Fitting a nanobody to an exposed sheet on a Streptomyces regulator

An exposed protein sheet poses a mixed chemical problem: its nonpolar side chains offer surface to cover, but any polar group buried alongside them needs a partner to replace water. The site on this transcriptional regulator from Streptomyces sioyaensis combined aromatic and polar strand residues with neighbouring loops and a helix. All structures and outcomes described here were computed, and none was measured.

Target sequence: MTAYRVTARHAAKWWALEVPDLPGVFSQAKRLDKAEEAAREAIAVMLDVETEDVEVEIEPVLPSSRMHVG

Starting nanobody: EVQLVESGGGLVQPGGSLRLSCAASGVTFDPVSMGWFRQAPGKGREFVATHVNFFDDERTNYADSVKGRFTISRDNAGNSVYLQMNSLRAEDTAVYYCLFQLFEPNPDGGNSFYWGQGTQVTVSS

Here is the predicted structure of the unmutated complex.
């Protein structure tokens, strides 16, 4: 099956993780490089499956507009 | 410890209504997500509805199969979440579970997930 798309938005000190195809799933990670595992775990919990059976693609949503507006 | 107790399940005729309640005890952090899931015999667990409160962004989400018939709500002061189920159908028959997701402040930024024991909803024609 295809991987779940996971949007990663930086908020405060954390990356907020949302799964558009699974609206009830939400997670957080301190670092973006840890977002994949955090999302897999949250999805696995929701679907009652093994974490290894979950595939995700992390899609960072960077605040490009915030880079030049204070 | 965190414990979730569902109530309000039962036997109802098609077209009827039920209101499920989920009360949490031992919660020391505000839940970032509270929701309802269901599992029919021989099937996987299915998302029903969630109420997400994250960074002052409140959202409710519903599975397409229940949209317009089910309403999730929460007690702002307490640790309770509710599911109002109207226009019930045979395919709504399942064990309903509530889920709380807490964001615990720790060095690694952990999420914790807590499930209730489940409450049976049976819609019999």
């Amino acid at each position: 099956m295809t991987a779940y798309r996971v949007t990663a938005r930086h908020a405060a000190k954390w990356w907020a993780l949302e799964v558009p195809d699974l609206p009830g799933v939400f997670s957080q990670a301190k670092r973006l490089d840890k977002a994949e595992e955090a999302a897999r775990e949250a999805i696995a919990v929701m679907l009652d499956v093994e974490t290894e059976d979950v595939e995700v693609e992390i899609e960072p949503v960077l605040p490009s507009s915030r880079m030049h507006v204070g | 410890e965190v414990q979730l107790v569902e109530s309000g399940g039962g036997l109802v005729q098609p077209g009827g209504s039920l209101r499920l309640s989920c009360a949490a005890s031992g919660v020391t952090f505000d839940p970032v997500s509270m929701g309802w899931f269901r599992q029919a015999p021989g099937k996987g667990r299915e998302f029903v509805a969630t109420h997400v409160n994250f960074f002052d962004d409140e959202r409710t989400n519903y599975a397409d199969s229940v949209k317009g018939r089910f309403t999730i709500s929460r007690d702002n002061a307490g640790n309770s979440v509710y599911l109002q189920m109207n226009s019930l159908r045979a395919e709504d028959t399942a064990v309903y579970y509530c889920l709380f997701q807490l964001f615990e402040p720790n060095p690694d930024g952990g999420n914790s997930f807590y499930w209730g024991q489940g409450t049976q909803v049976t819609v019999s024609s």

Numbering ran sequentially along each chain, without an antibody scheme. Initially, the binder's CDR1 and CDR2 loops lay against the target's strands around Phe26, its framework touched target Pro23, Gly24 and Met46, and CDR3 reached from target Trp14 to the helix. Each mutant was compared with the parent, meaning the best design so far. Substitutions were always in the binder.

The first mutant had methionine in place of Phe54, and its predicted affinity was about the same. The CDR2 ring had rested on target Ala16, Phe26 and Gln28, and methionine kept all but Ala16. An aromatic ring seemed dispensable here, but the parent was retained.

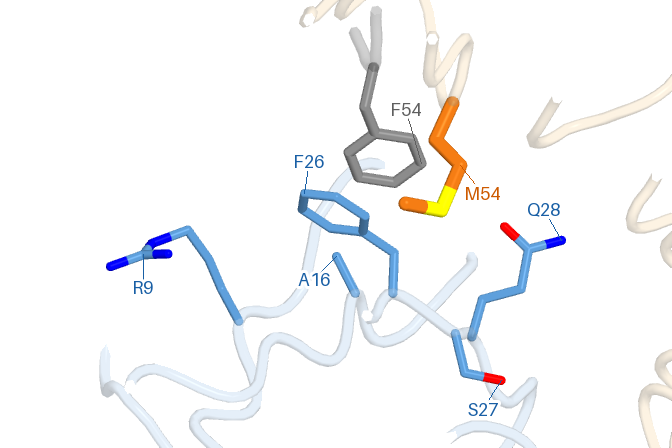
Methionine in place of Phe54 near target Ala16, Phe26 and Gln28, with the old side chain gray, the new one orange and target residues blue. Each close-up shows one of several predicted models, with close polar atoms joined by dashes; the discussion ignores those that don't recur across predictions.

Glycine in place of Asp108, arginine in place of Asn111 and glutamine in place of Phe113 left the modelled interface no better or worse. Position 108 made no steady contact either way. Arg111 gave up a hydrogen bond to target Ser27, and Gln113 only grazed the helix where phenylalanine had covered target Ala42 and Val45. New hydrogen bonds from binder Gln101 and Leu102 to target Gln28 may have compensated.

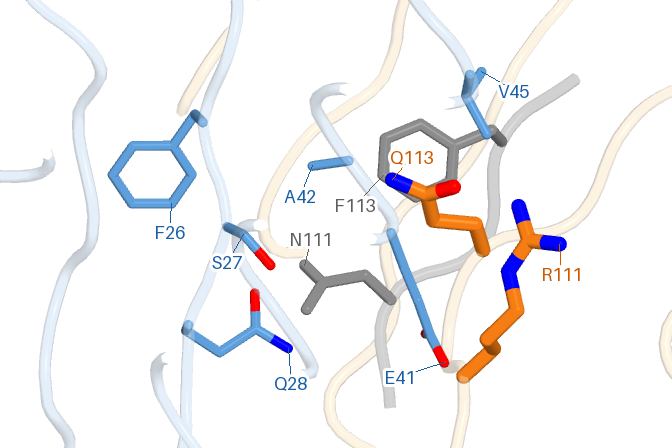
Glutamine in place of Phe113 and arginine in place of Asn111, with target Ser27, Glu41, Ala42 and Val45.

With asparagine in place of Thr50, glutamine in place of Phe54 and glutamine in place of Arg59, predicted affinity was higher, and this mutant became the parent. Asn50 hydrogen-bonded to the backbone of target Gly24, which threonine had simply rested against. Gln54 kept the ring's contacts and added a bond to the target's Ser27 backbone, while Gln59 traded a salt bridge with target Glu18 for contact with Phe26. The pose shifted, and binder Arg45 paired with target Asp48. Amides suit exposed backbone, but no single substitution could be credited.

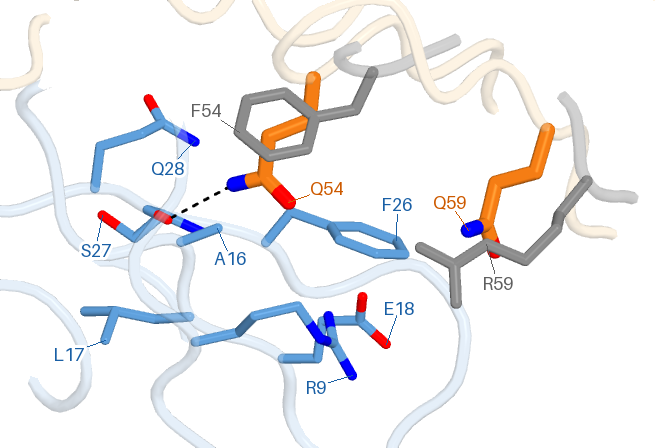
Glutamine in place of both Phe54 and Arg59, with target Ala16, Glu18, Phe26, Ser27 and Gln28.

Isoleucine in place of Phe55 made little difference to predicted affinity. The ring had spanned target Ala11, Trp14, Ala16 and Gln28, whereas isoleucine reached only Ala11. The contacts did not explain why this loss was tolerated.

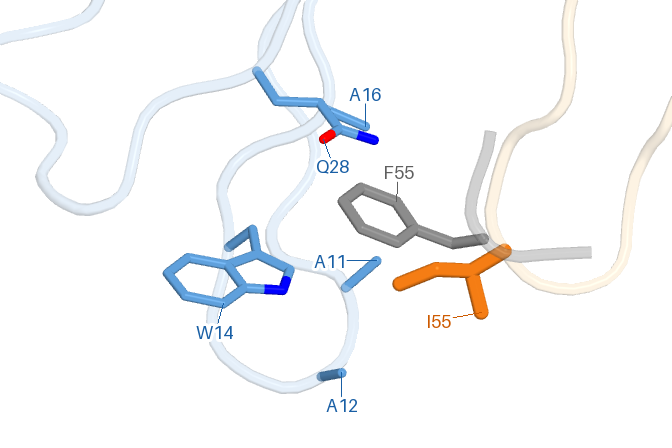
Isoleucine in place of Phe55, with target Ala11, Trp14, Ala16 and Gln28.

The next mutant combined glycine in place of Val52, isoleucine in place of Gln54 and arginine in place of Gln59, and the modelled interface held level. Gly52 largely let go of target Phe26, and Ile54 touched only that ring, with no bond to target Ser27. Arg59 restored the salt bridge to target Glu18, perhaps offsetting these losses.

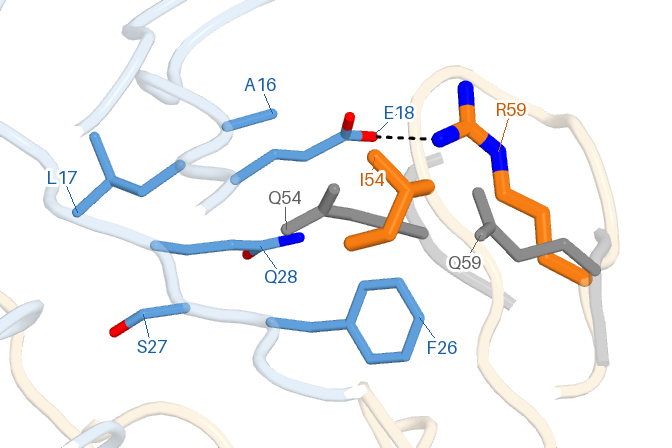
Isoleucine in place of Gln54 and arginine in place of Gln59, with target Glu18, Phe26 and Ser27.

Valine in place of Asn50 lowered predicted affinity. It leaned on target Phe26, but its hydrocarbon side chain could not keep the hydrogen bond to the target's Gly24 backbone. Nonpolar contact was apparently a poor exchange for that bond.

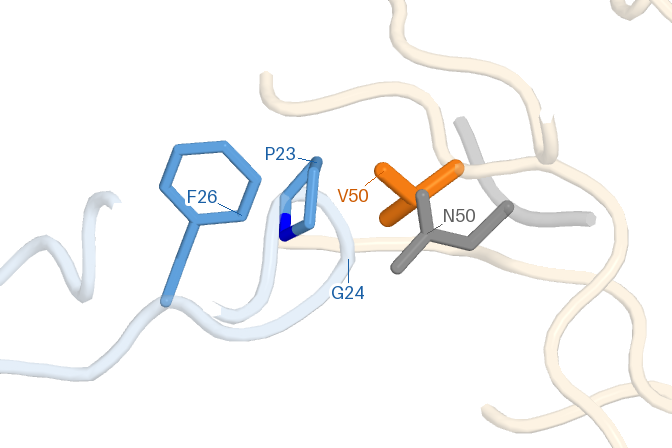
Valine in place of Asn50, with target Pro23, Gly24 and Phe26.

Leucine in place of Val32 improved the modelled interface and was carried forward. In CDR1, valine had touched target Gln28, and the longer leucine reached Ser27 as well. Binder Phe103 also met target Lys30, as did the backbones of Pro105 and Asn106 through hydrogen bonds. A better fit in one loop may therefore have helped seat another.

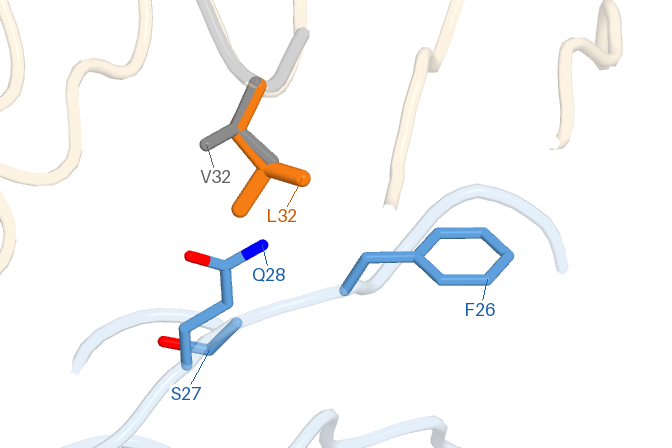
Leucine in place of Val32, with target Phe26, Ser27 and Gln28.

Predicted affinity was far lower with tyrosine in place of Gln101. This CDR3 glutamine had hydrogen-bonded to the backbone of target Phe26. Tyrosine lay against that residue and bonded to the target's Gly24 backbone instead. The pose shifted, and the binder's framework lost contacts with target Met46 and Asp48, suggesting that the large ring fitted only by displacing the nanobody.

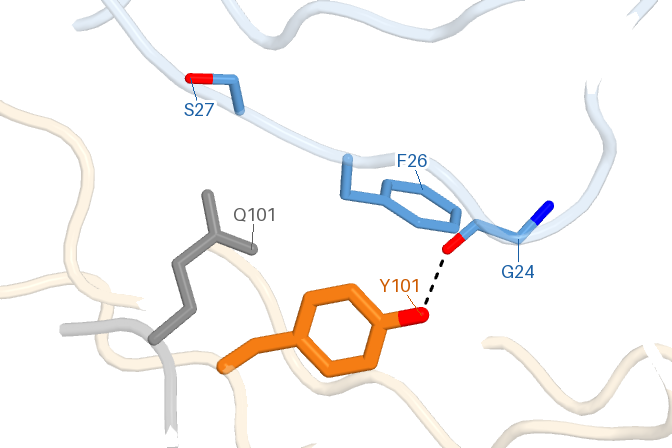
Tyrosine in place of Gln101, with target Gly24, Phe26 and Ser27.

When tyrosine stood in place of each of Asn50, Pro105 and Phe113, the modelled interface deteriorated sharply. The original residues had engaged target Gly24, Trp14 and Lys30, and the helix. The mutant could not be placed reliably on the target, so no new contacts were available to locate the trouble.

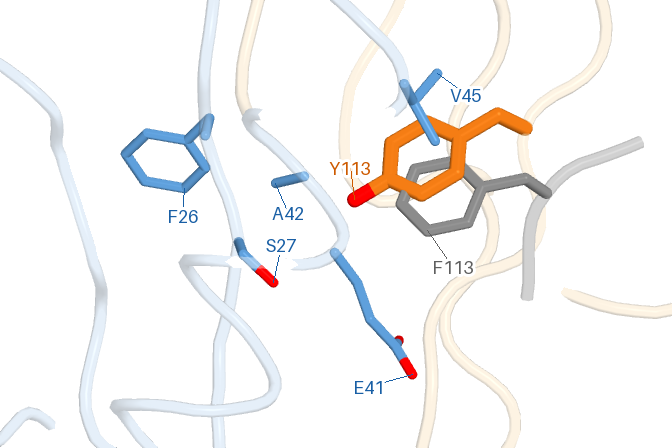
Tyrosine in place of Phe113, with target Glu41, Ala42 and Val45.

Tyrosine in place of Pro105 alone left predicted affinity essentially unchanged. It kept proline's contact with target Trp14, although backbone bonds to target Lys30 disappeared. This substitution by itself was thus unlikely to explain the preceding result.

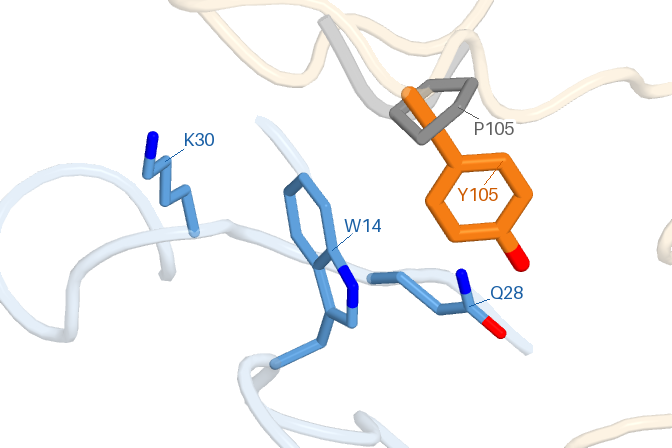
Tyrosine in place of Pro105, with target Trp14, Gln28 and Lys30.

Tyrosine in place of Phe55, asparagine in place of Gly109 and aspartate in place of Asn111 gave a lower predicted affinity. Tyr55 kept target Ala11 and Ala16 but lost Trp14 and Gln28, and position 109 lost a faint contact with target Lys30. Asn111 had bonded to target Ser27 and the Gln28 backbone, while aspartate made no steady contact. Losing the amide's ability to donate hydrogen bonds was one plausible cost, though it was not tested alone.

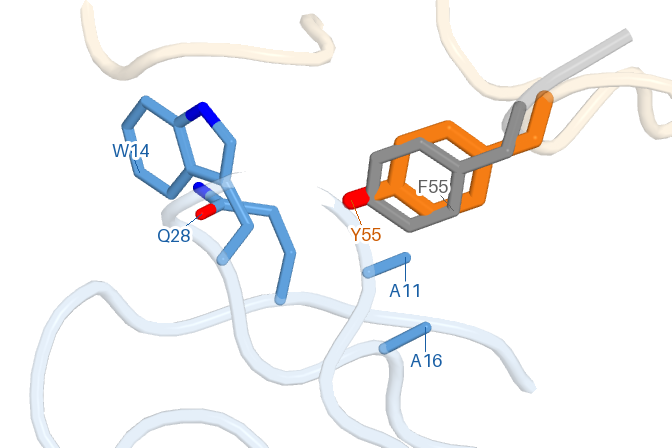
Tyrosine in place of Phe55, with target Ala11, Trp14, Ala16 and Gln28.

The modelled interface deteriorated greatly with methionine in place of Leu32, leucine in place of Gln59 and tyrosine in place of Asn111. Met32 and Leu59 kept their predecessors' partners. Tyr111, however, left target Ser27 and Gln28 for Ala38 in the helix, and binder Gln54 also lost its bond to Ser27. Fewer polar links to the strand might have been responsible.

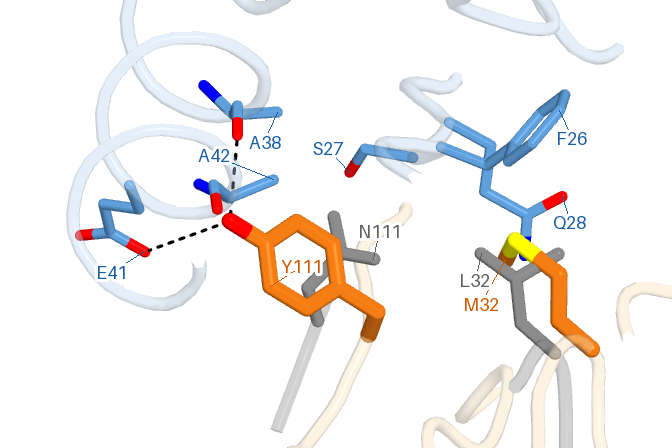
Tyrosine in place of Asn111 and methionine in place of Leu32, with target Ser27, Gln28 and Ala38.

Isoleucine in place of Asn50, together with asparagine in place of Asp108, lowered predicted affinity. Position 108 lost only a glancing contact with target Lys30. Ile50 touched target Gly24 without hydrogen-bonding to it, which echoed valine and made it the likelier cause.

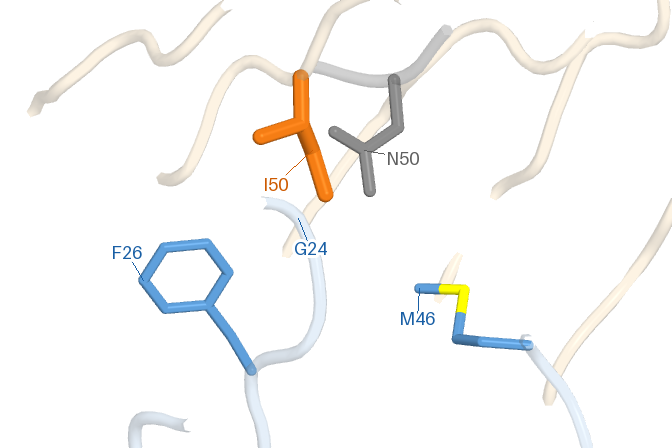
Isoleucine in place of Asn50, with target Gly24, Phe26 and Met46.

With isoleucine in place of Leu32, leucine in place of Gln54 and arginine in place of Gln59, the modelled interface deteriorated. Ile32 still met target Ser27 and Gln28, and Leu54 covered the strands but could not bond to the Ser27 backbone. Arg59 regained its salt bridge with target Glu18, which was evidently not enough to carry this combination.

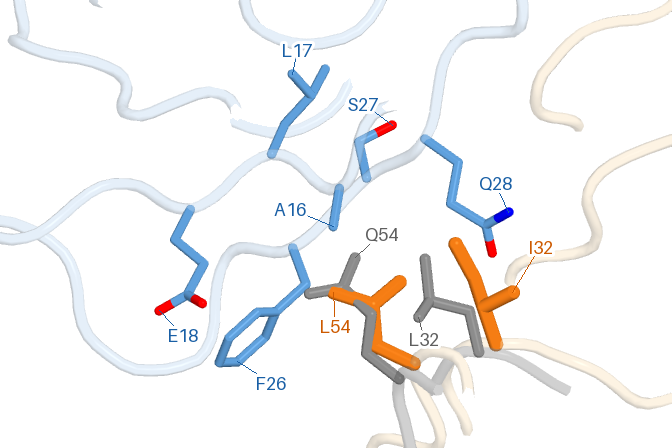
Leucine in place of Gln54 and isoleucine in place of Leu32, with target Ala16, Phe26, Ser27 and Gln28.

Leucine in place of Glu104, glutamine in place of Pro105 and serine in place of Asn106 had no clear effect on predicted affinity. Glutamate had only brushed target Lys30, whereas leucine settled against both Lys30 and Trp14. Positions 105 and 106 lost their hold on those residues, so this stretch of CDR3 seemed able to swap one set of contacts for another.

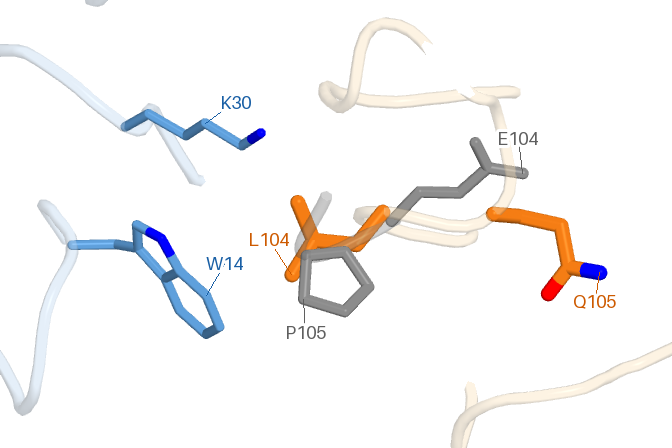
Leucine in place of Glu104 and glutamine in place of Pro105, with target Trp14 and Lys30.

Aspartate in place of Asn50 produced a lower predicted affinity. Despite its similar shape, it rested on target Gly24 without the backbone bond. A carboxylate cannot donate a hydrogen bond, which suggested that asparagine had been donating to the backbone carbonyl.

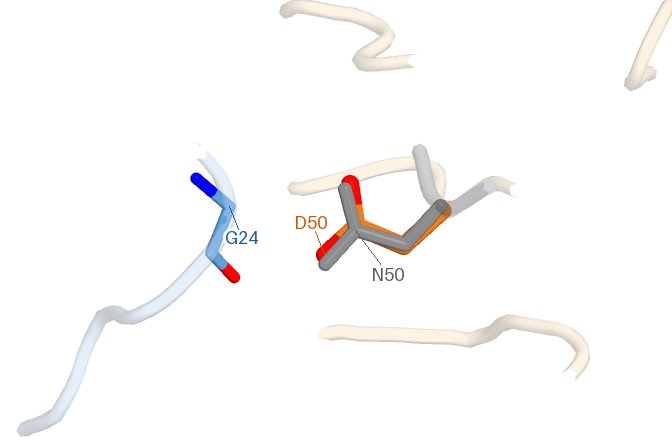
Aspartate in place of Asn50, with target Gly24.

Arginine in place of Gly109 and tyrosine in place of Phe113 raised predicted affinity, making this mutant the parent. Arg109 had no steady partner, where glycine had skimmed target Lys30. Tyr113 stayed on target Glu41 and Val45 but left Ala42. Nearby, binder Asp108 settled against Lys30, and Asn106 bonded to it through its side chain instead of its backbone. These modest changes did not clearly explain the gain or assign it to either substitution.

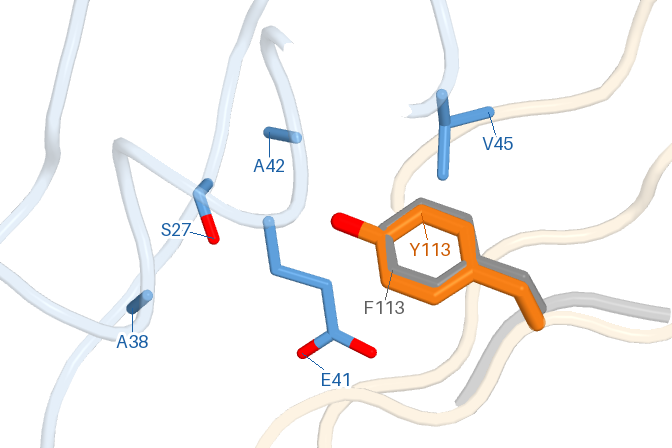
Tyrosine in place of Phe113, with target Glu41, Ala42 and Val45.

Threonine in place of Asn50, a return to the starting residue, made predicted affinity much lower. It touched target Gly24 without the hydrogen bond, and backbone bonds from binder Arg45 to target Asp48 and from binder Pro105 to target Lys30 also vanished. Its hydroxyl was perhaps too close to the main chain to reach where the amide had.

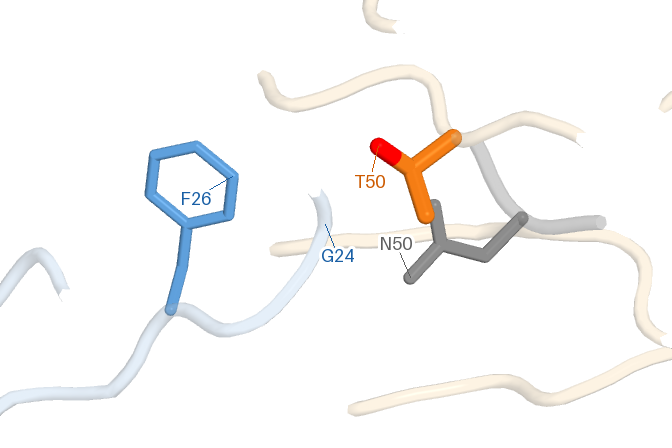
Threonine in place of Asn50, with target Gly24 and Phe26.

Threonine in place of Asn50 combined with histidine in place of Gln101 left predicted affinity close to the parent's. Thr50 hardly reached target Gly24, and His101 lay against target Ser27 instead of bonding to the Phe26 backbone. Histidine apparently offset the cost of threonine, although the contacts did not show how. The parent was kept.

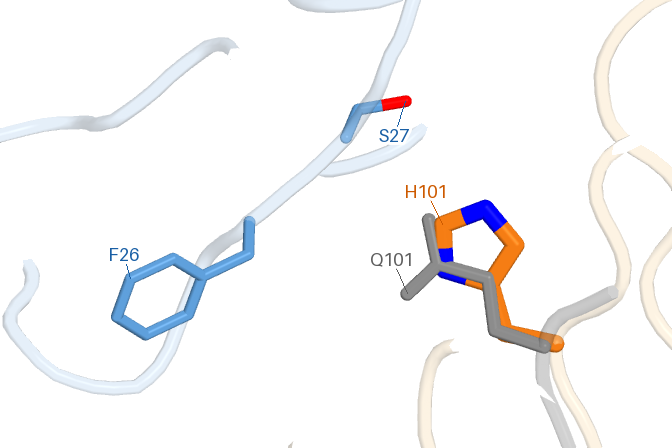
Histidine in place of Gln101, with target Phe26 and Ser27.

The best design overall was that parent, carrying Leu32, Asn50, Gln54, Gln59, Arg109 and Tyr113. Its predicted affinity was far higher than the starting nanobody's, though confidence in the modelled interface was only moderate.

Final nanobody: EVQLVESGGGLVQPGGSLRLSCAASGVTFDPLSMGWFRQAPGKGREFVANHVNQFDDEQTNYADSVKGRFTISRDNAGNSVYLQMNSLRAEDTAVYYCLFQLFEPNPDRGNSYYWGQGTQVTVSS

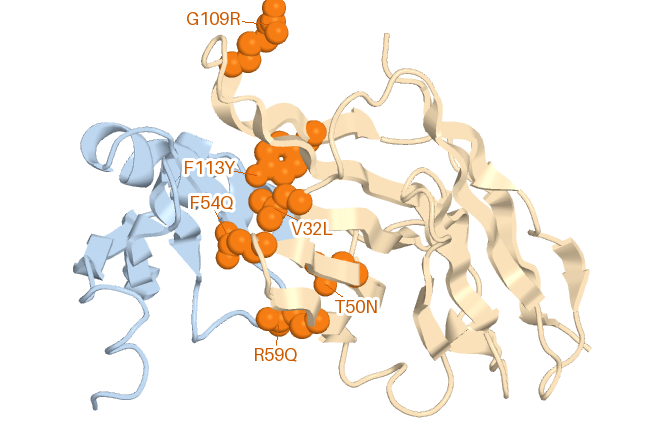
The final complex, with the target pale blue, the binder pale orange and side chains that differ from the start as orange spheres.

The predictions favored a binder that offered neutral amides to the target's backbone from Gly24 to Gln28. The evidence was strongest for binder Asn50, since every lone replacement lowered predicted affinity. Gln54, Gln101 and Asn111 continued the pattern, although each could be replaced without loss in some combination. Around these bonds, the models favored leucine at binder position 32 against target Ser27 and Gln28, and retained Phe55 and Phe103 near target Trp14 and an aromatic residue at 113 on the helix. Binder positions 104 to 106 were more forgiving, and a salt bridge to target Glu18 was optional. The changes to avoid were nonpolar or acidic residues at binder position 50, threonine there on its own, tyrosine at 101 and, less certainly, aspartate or tyrosine at 111.